The binder covers a patch of phospholipase A2 from Lingula unguis where helices and loops place hydrophobic side chains among charged ones and exposed backbone. All structures here are computed, and each effect on binding reflects a prediction model's judgment of the interface, not a measurement.

Target sequence: MKTSLILFIAAAYAVTACMCEDNVHSREKRNAFQFRKMIKDRTGREPLLYNGYGCWCGLGGRGKPKDGVDRCCRSHDYCYDRLRDNGCNPVISTYTYSLSGGIVCDSSENNSCQQGACECDRTAAYCFASNTFHKKYISWPNFLCR

Starting binder: QPEFDLSPKELEFIREVREVARRYGDRNPERLQRFLRRGIEELGDREFAMRVIANSFGLSEEQAEEILEEVERELQ

Backbone model:
Amino acid sequence: MKTSLILFIAAAYAVTACMCEDNVHSREKRNAFQFRKMIKDRTGREPLLYNGYGCWCGLGGRGKPKDGVDRCCRSHDYCYDRLRDNGCNPVISTYTYSLSGGIVCDSSENNSCQQGACECDRTAAYCFASNTFHKKYISWPNFLCR
Amino acid sequence: QPEFDLSPKELEFIREVREVARRYGDRNPERLQRFLRRGIEELGDREFAMRVIANSFGLSEEQAEEILEEVERELQ
Repeated sequence: MKTSLILFIAAAYAVTACMCEDNVHSREKRNAFQFRKMIKDRTGREPLLYNGYGCWCGLGGRGKPKDGVDRCCRSHDYCYDRLRDNGCNPVISTYTYSLSGGIVCDSSENNSCQQGACECDRTAAYCFASNTFHKKYISWPNFLCR
Repeated sequence: QPEFDLSPKELEFIREVREVARRYGDRNPERLQRFLRRGIEELGDREFAMRVIANSFGLSEEQAEEILEEVERELQ
């Protein structure tokens, strides 16, 4: 009874925290907000168009990239994977950066995980700007990725 | 510099579908059918609307085909 009650309370708290989309959604929005600003800065394009683009832009990825923009996303996913292999959590890393005169990750203010996440995002934003954007790959269904 | 890639209606359609998918998932097939009907009628682009819905809700090919078939039957 006592042990079960403690587990129920902890489980209920954990489930509530996990099911509280506002907390999880807000945290991911805050991290995605920095990257979105870099994308807007480099491309001039609405950043939400890169979420769900092709087969690699957004969460997860599989199959052959559709184009250069999609290859940028695959490289960004691999960049994040390397950070996770080193014990970082790039999705929730809040880093210090500036957009004046280009994207600059402030290594004097960032720890190694923050700096790595910033550099992954910076590289992707420049990569997007140097590749042709194709409207037809916006919101590409996953089942069309081979 | 890149120009606007989507019309305001297309952009709003994406935002609305993604927000509903985030909040409710695929709990209501009638909602998915309503989105597809709106995309056909308001955007005039069945393929675009179906892609946005399938991507946003993570539909399988079979699920996407079922929704498309039902709406097309209704609209002739």

The binder's opening loop and first helix lie against target R45, E46, L48, L49 and K135, while its third and fourth helices follow the target from K136 to F143. Substitutions are always in the binder, and each mutant is compared with the baseline, the best design so far.

What happens with I14V and R18H in the first helix?

They are expected to reduce affinity. R18 hydrogen-bonds to target S139 and the backbone of L48 and N51. The shorter histidine gives up these bonds, touching L48 and bonding to target E28 in a shifted pose. V14 rests on target L49, where I14 only grazes the surface. Losing arginine's reach is a plausible cause.

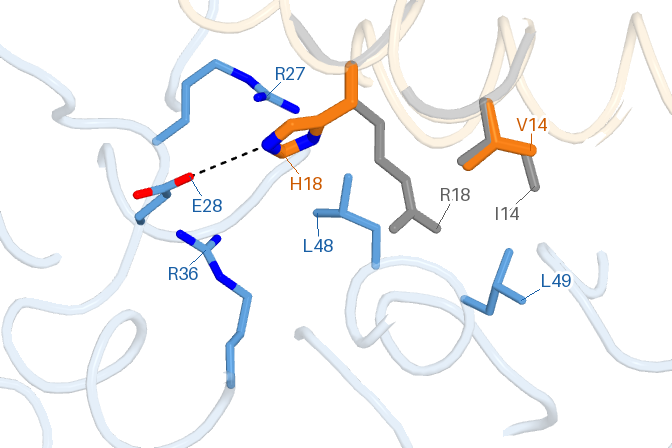
R18H and I14V near target E28, L48 and L49, with the old binder overlaid on the new pose, old side chains gray, new ones orange and target residues blue. The close-ups each come from a single predicted structure, whose polar contacts are dashed; the text counts only contacts that most of the models share.

How do E10S and E61A fare?

Predicted affinity is essentially unchanged, and the baseline stays. S10 loses the salt bridge to target K135, while A61 still meets target F143. Neither glutamate's charge appears essential here.

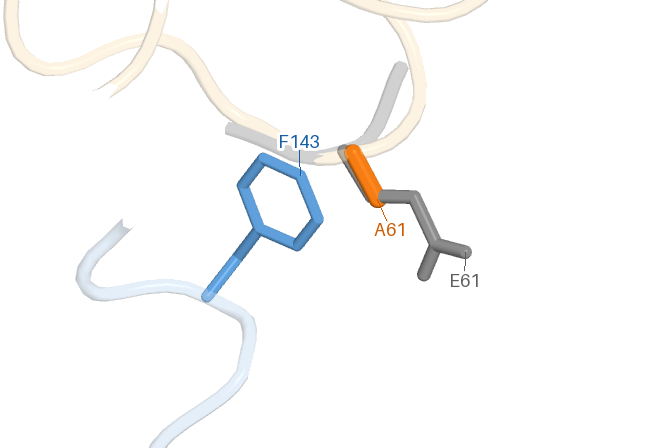
E61A beside target F143.

What about I14Y with V52A?

The predicted effect is strongly negative, with no reliable pose. In the baseline, I14 sits near target L48, L49, I138 and S139, and V52 rests against S139. Tyrosine may crowd this space, while alanine may leave a gap.

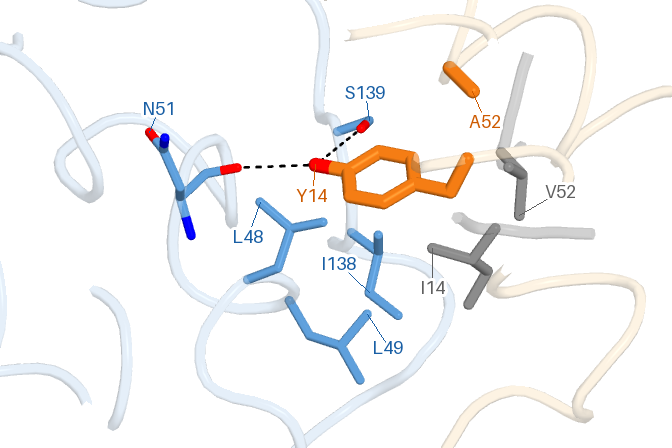
I14Y and V52A near target L48, L49, I138 and S139.

What follows from Q1P, L6I, R18Q and R51E?

Affinity is expected to fall. I6 keeps target L49 but loses K135 and I138. Q18 bonds only to target N51. E51, in the third helix, retains target P141 but loses arginine's contacts with K136 and W140, including a backbone hydrogen bond. Position 1 stays off the interface. The weakened arginine sites are likely contributors.

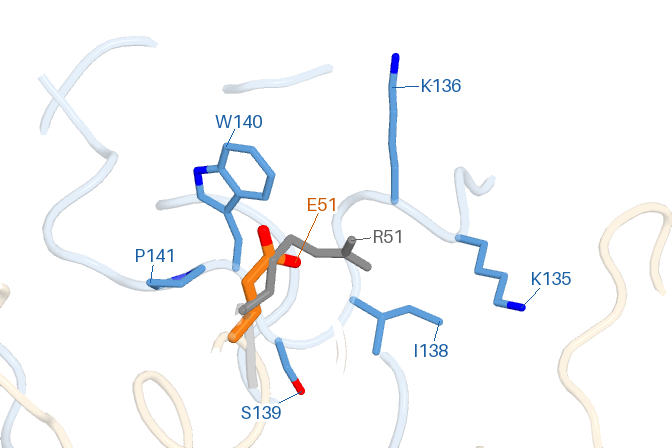
R51E near target K136, W140 and P141.

How does the third helix respond to V52S and N55Y?

This mutant is expected to reduce affinity sharply, and the model cannot place it confidently. V52 and N55 both lie against target S139, and N55 hydrogen-bonds to the backbone of W140. Tyrosine probably cannot reproduce that close fit, and serine offers less packing surface than valine.

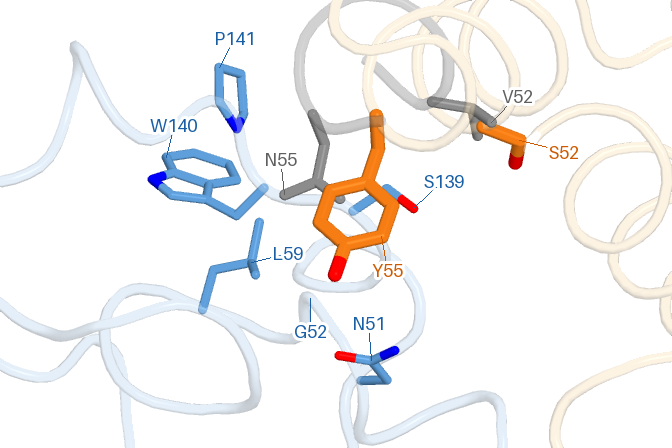
N55Y and V52S near target S139, W140 and P141.

What do L11I and E61P do?

Their predicted effect is negative. L11 rests on target L49, whereas I11 only brushes L48. P61 keeps the contact with target F143. Isoleucine's branching close to the backbone may fit poorly, or proline may disturb the fourth helix.

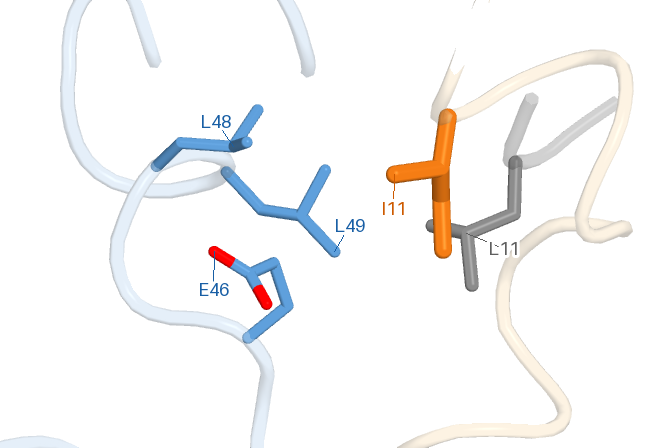
L11I near target E46, L48 and L49.

What comes of I14L with L59R?

A large drop in affinity is predicted. L14 settles against target L48, and loop position 59 only skims target F143 before and after. Elsewhere, R51 trades its backbone bond to target K136 for one to I138 and loses W140, while binder A64 leaves F143. Arginine at 59 may unsettle this end of the binder.

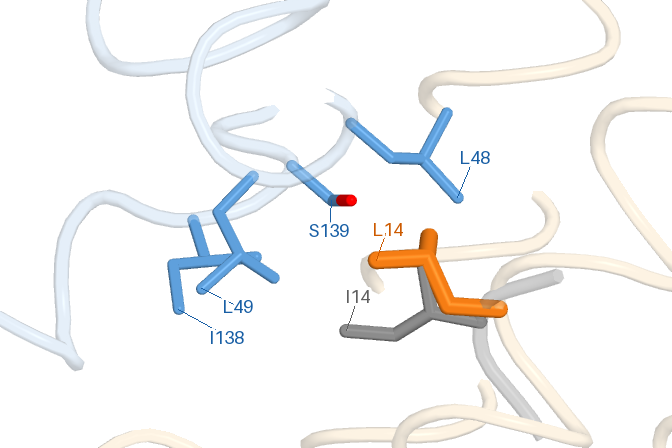
I14L near target L48, L49, I138 and S139.

And Q1I, L6F, I14V and R18H together?

The predicted effect is strongly negative, and no dependable pose emerges. Beyond the pair already tried, the mutant changes the free terminus and enlarges L6, which nestles among target L49, K135 and I138. Phenylalanine may overfill that site.

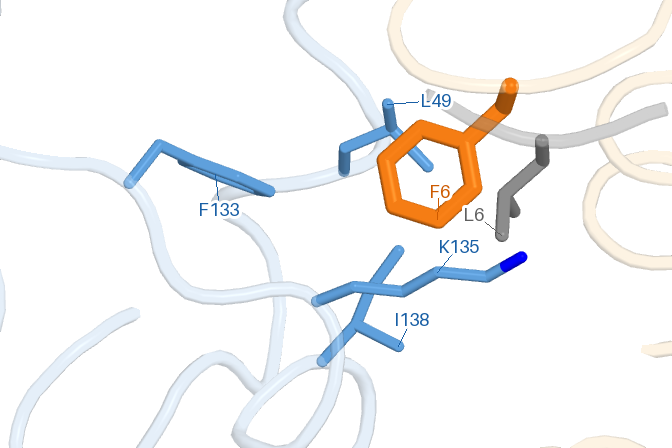
L6F near target L49, K135 and I138.

How are P2Y, D5W, E10F and E61V received?

They are expected to reduce affinity greatly, leaving the pose uncertain. Aromatic rings replace P2, near target R45, and the acids that pair with target R45 and K135, while valine replaces the glutamate beside F143. This basic edge may be poorly suited to so much uncharged bulk.

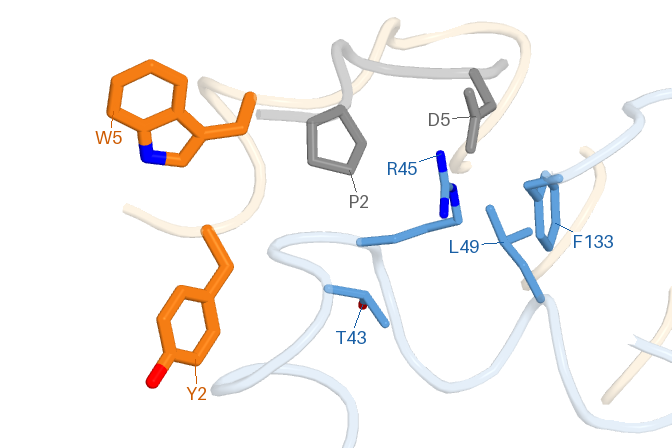
D5W and P2Y near target R45 and L49, with the mutant overlaid on the earlier pose.

What results from I14L with S60T?

This pair is expected to enhance affinity and becomes the baseline. L14 turns a glancing contact into steady hydrophobic packing with target L48, while T60, like serine, only skirts F143. Binder R51 adds a backbone bond to target I138, and D5 gains contact with L49. Leucine plausibly helps, and its presence here points to L59R as the earlier liability.

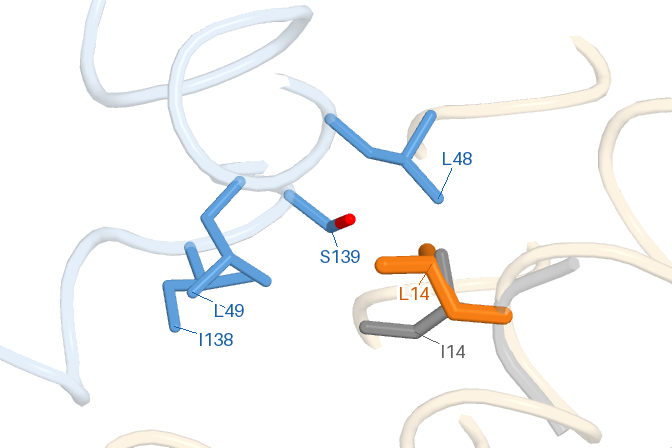
I14L near target L48, L49, I138 and S139.

Where do Q1H and A54D lead?

Predicted affinity falls steeply. H1 loses a faint touch on target G44, and binder D5 loses packing with target R45, L49 and F133. D54 reaches target F143 as well as P141, but pressing a charge against these nonpolar rings probably costs more than the added contact returns.

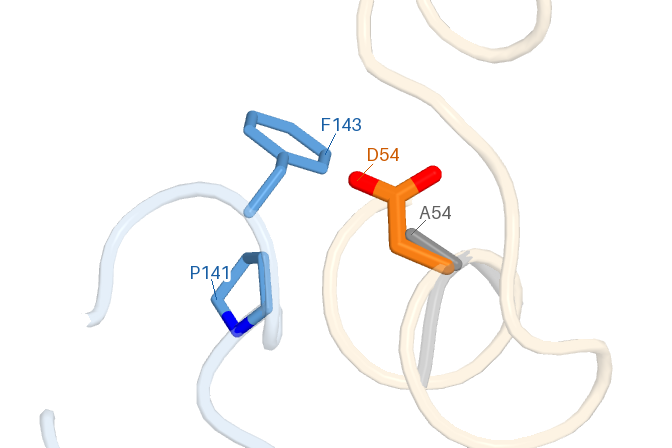
A54D beside target P141 and F143, with the old binder overlaid on the new pose.

What is the effect of R18L, L59I, T60D and E61R?

It is predicted to be strongly negative, with no trustworthy placement. Leucine cannot make R18's hydrogen bonds to target L48, N51 and S139. The other substitutions alter shape and charge beside target F143, so the cause remains unresolved.

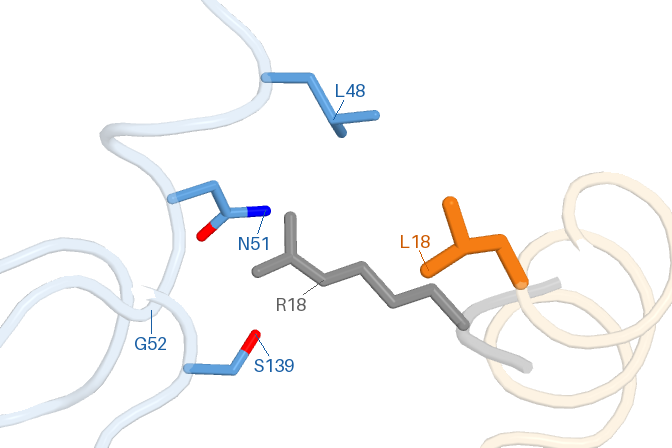
R18L near target L48, N51 and S139, with the mutant overlaid on the earlier pose.

How about L6V, L11H, A54L and A64I?

Affinity is expected to drop markedly, and the model settles on no convincing pose. Position 6 shrinks beside target L49, and L11, now against target E46, turns polar. The alanines facing target P141 and F143 both grow, possibly holding the surfaces apart.

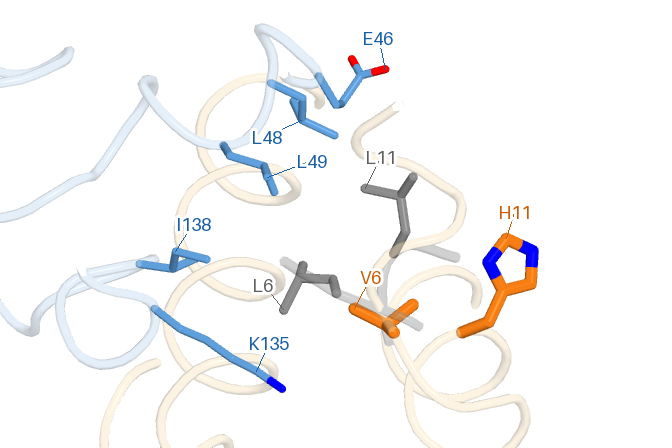
L6V and L11H near target E46, L49 and I138, with the mutant overlaid on the earlier pose.

What do P2N, D5P, E10L and R51S bring?

They are expected to reduce affinity severely, without a credible pose. The mutant replaces the proline against target R45 and the acids paired with R45 and K135. Serine is also probably too short for R51's bonds to the backbone of target K136 and I138.

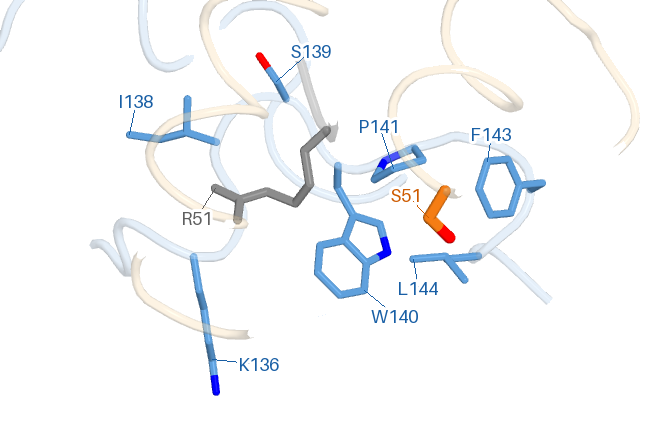
R51S near target K136, I138 and W140, with the mutant overlaid on the earlier pose.

How does the binder take E10Q, L14K, R51F and E61K?

The predicted effect is strongly negative, and the pose is unresolved. Q10 cannot form the salt bridge to target K135, K14 brings charge to the site beside target L48, and F51 has no side-chain donors for the target backbone. K61 reverses the charge beside F143. Several of these may contribute.

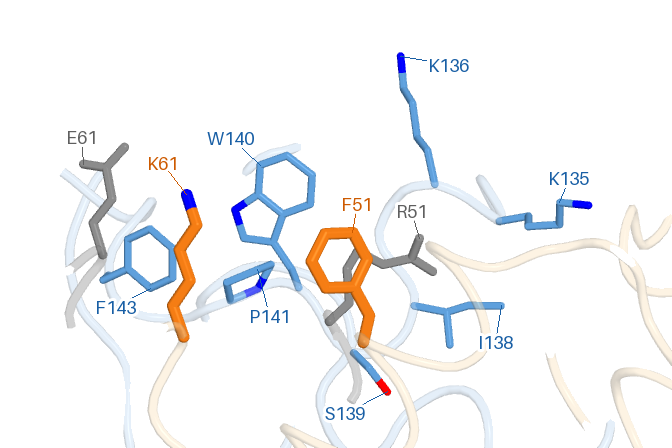
R51F and E61K near target K136, W140, P141 and F143.

What happens with F4N and E47D?

Little change in affinity is expected, so neither is kept. Position 4 in the opening loop and position 47 in the third helix make no lasting target contact before or after, which probably explains the tolerance.

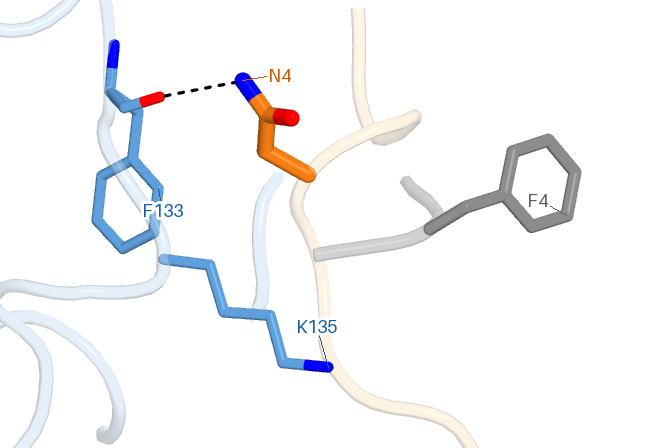
F4N near target F133 and K135, with the old binder overlaid on the new pose.

And F4N combined with L6V, E12R and R22E?

The predicted effect is positive, and all four enter the baseline. E22, in the first helix, meets target Y13, whereas R22 has no steady partner in the preceding baseline. V6 keeps target L49 but gives up K135 and I138, and positions 4 and 12 remain off the interface. The new Y13 contact may help, but the contacts do not fully explain the gain.

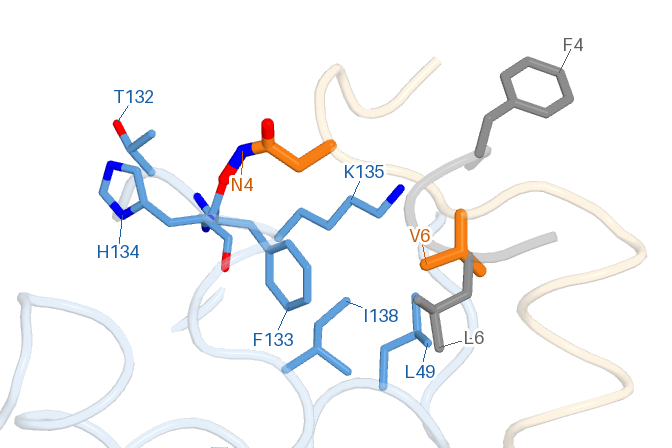
L6V and F4N near target L49, F133, K135 and I138.

What comes of R18W, E19I, V52Q and L59F?

A major loss of affinity is expected, and placement becomes unreliable. Tryptophan is unlikely to reproduce R18's hydrogen bonds, and glutamine may crowd V52's spot against target S139. E19 has no steady target contact and L59 only skims F143, so their part is harder to judge.

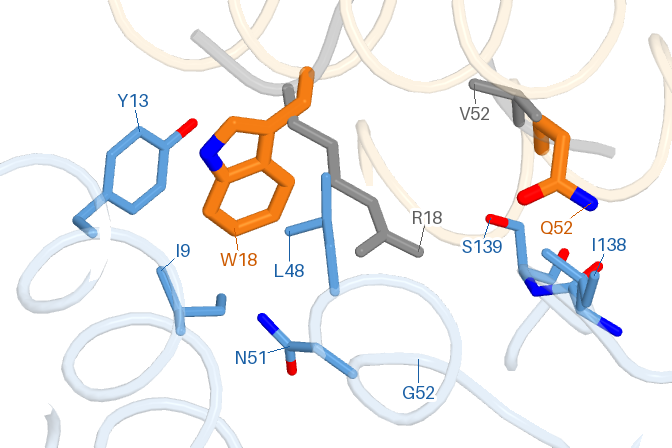
R18W and V52Q near target L48, N51 and S139, with the mutant overlaid on the earlier pose.

How do N4G, D5Y, E10N and T60S fare?

They are expected to reduce affinity substantially. The salt bridges to target R45 and K135 disappear and the pose shifts. Y5 makes a backbone hydrogen bond to K135 and G4 grazes the target, but binder R18 and R51 lose bonds to the backbone of target L48 and K135, respectively. S60 stays marginal. Removing both acids may loosen the binder's alignment.

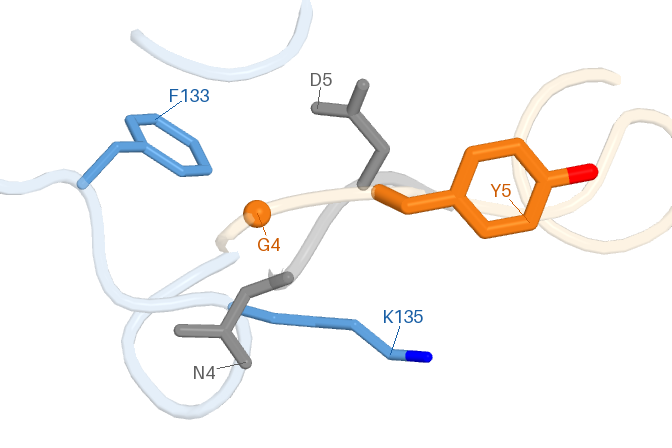
D5Y and N4G near target F133 and K135, with the old binder overlaid on the new pose.

The best design overall carries F4N, L6V, E12R, I14L, R22E and S60T. Its modelled interface is confident, and it is expected to bind more tightly than the starting design.

Final binder: QPENDVSPKELRFLREVREVAERYGDRNPERLQRFLRRGIEELGDREFAMRVIANSFGLTEEQAEEILEEVERELQ

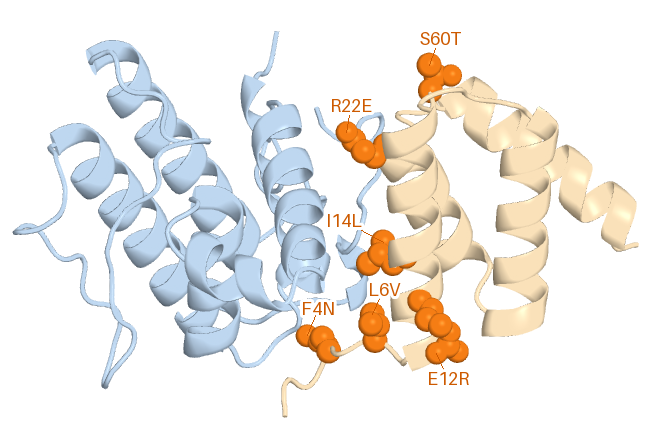
The final complex, with the target pale blue, the binder pale orange and side chains that differ from the start as orange spheres.

The predictions favor arginines at binder positions 18 and 51 and asparagine at 55, all hydrogen-bonding to exposed target backbone. They favor moderate aliphatic side chains at 6, 11 and 14 along target E46, L48 and L49, valine at 52 against S139, and alanines at 54 and 64 against P141 and F143. D5 and R15 complement target R45 and E46, and E22 meets Y13, while the charges at 10 and 61 seem more dispensable.

The predictions disfavor replacing either backbone-binding arginine, removing the acids at 5 and 10 together, adding aromatic bulk at close contacts, and introducing charge at 14, 54 or 59. Because every mutant combines substitutions, these preferences for individual positions remain inferences.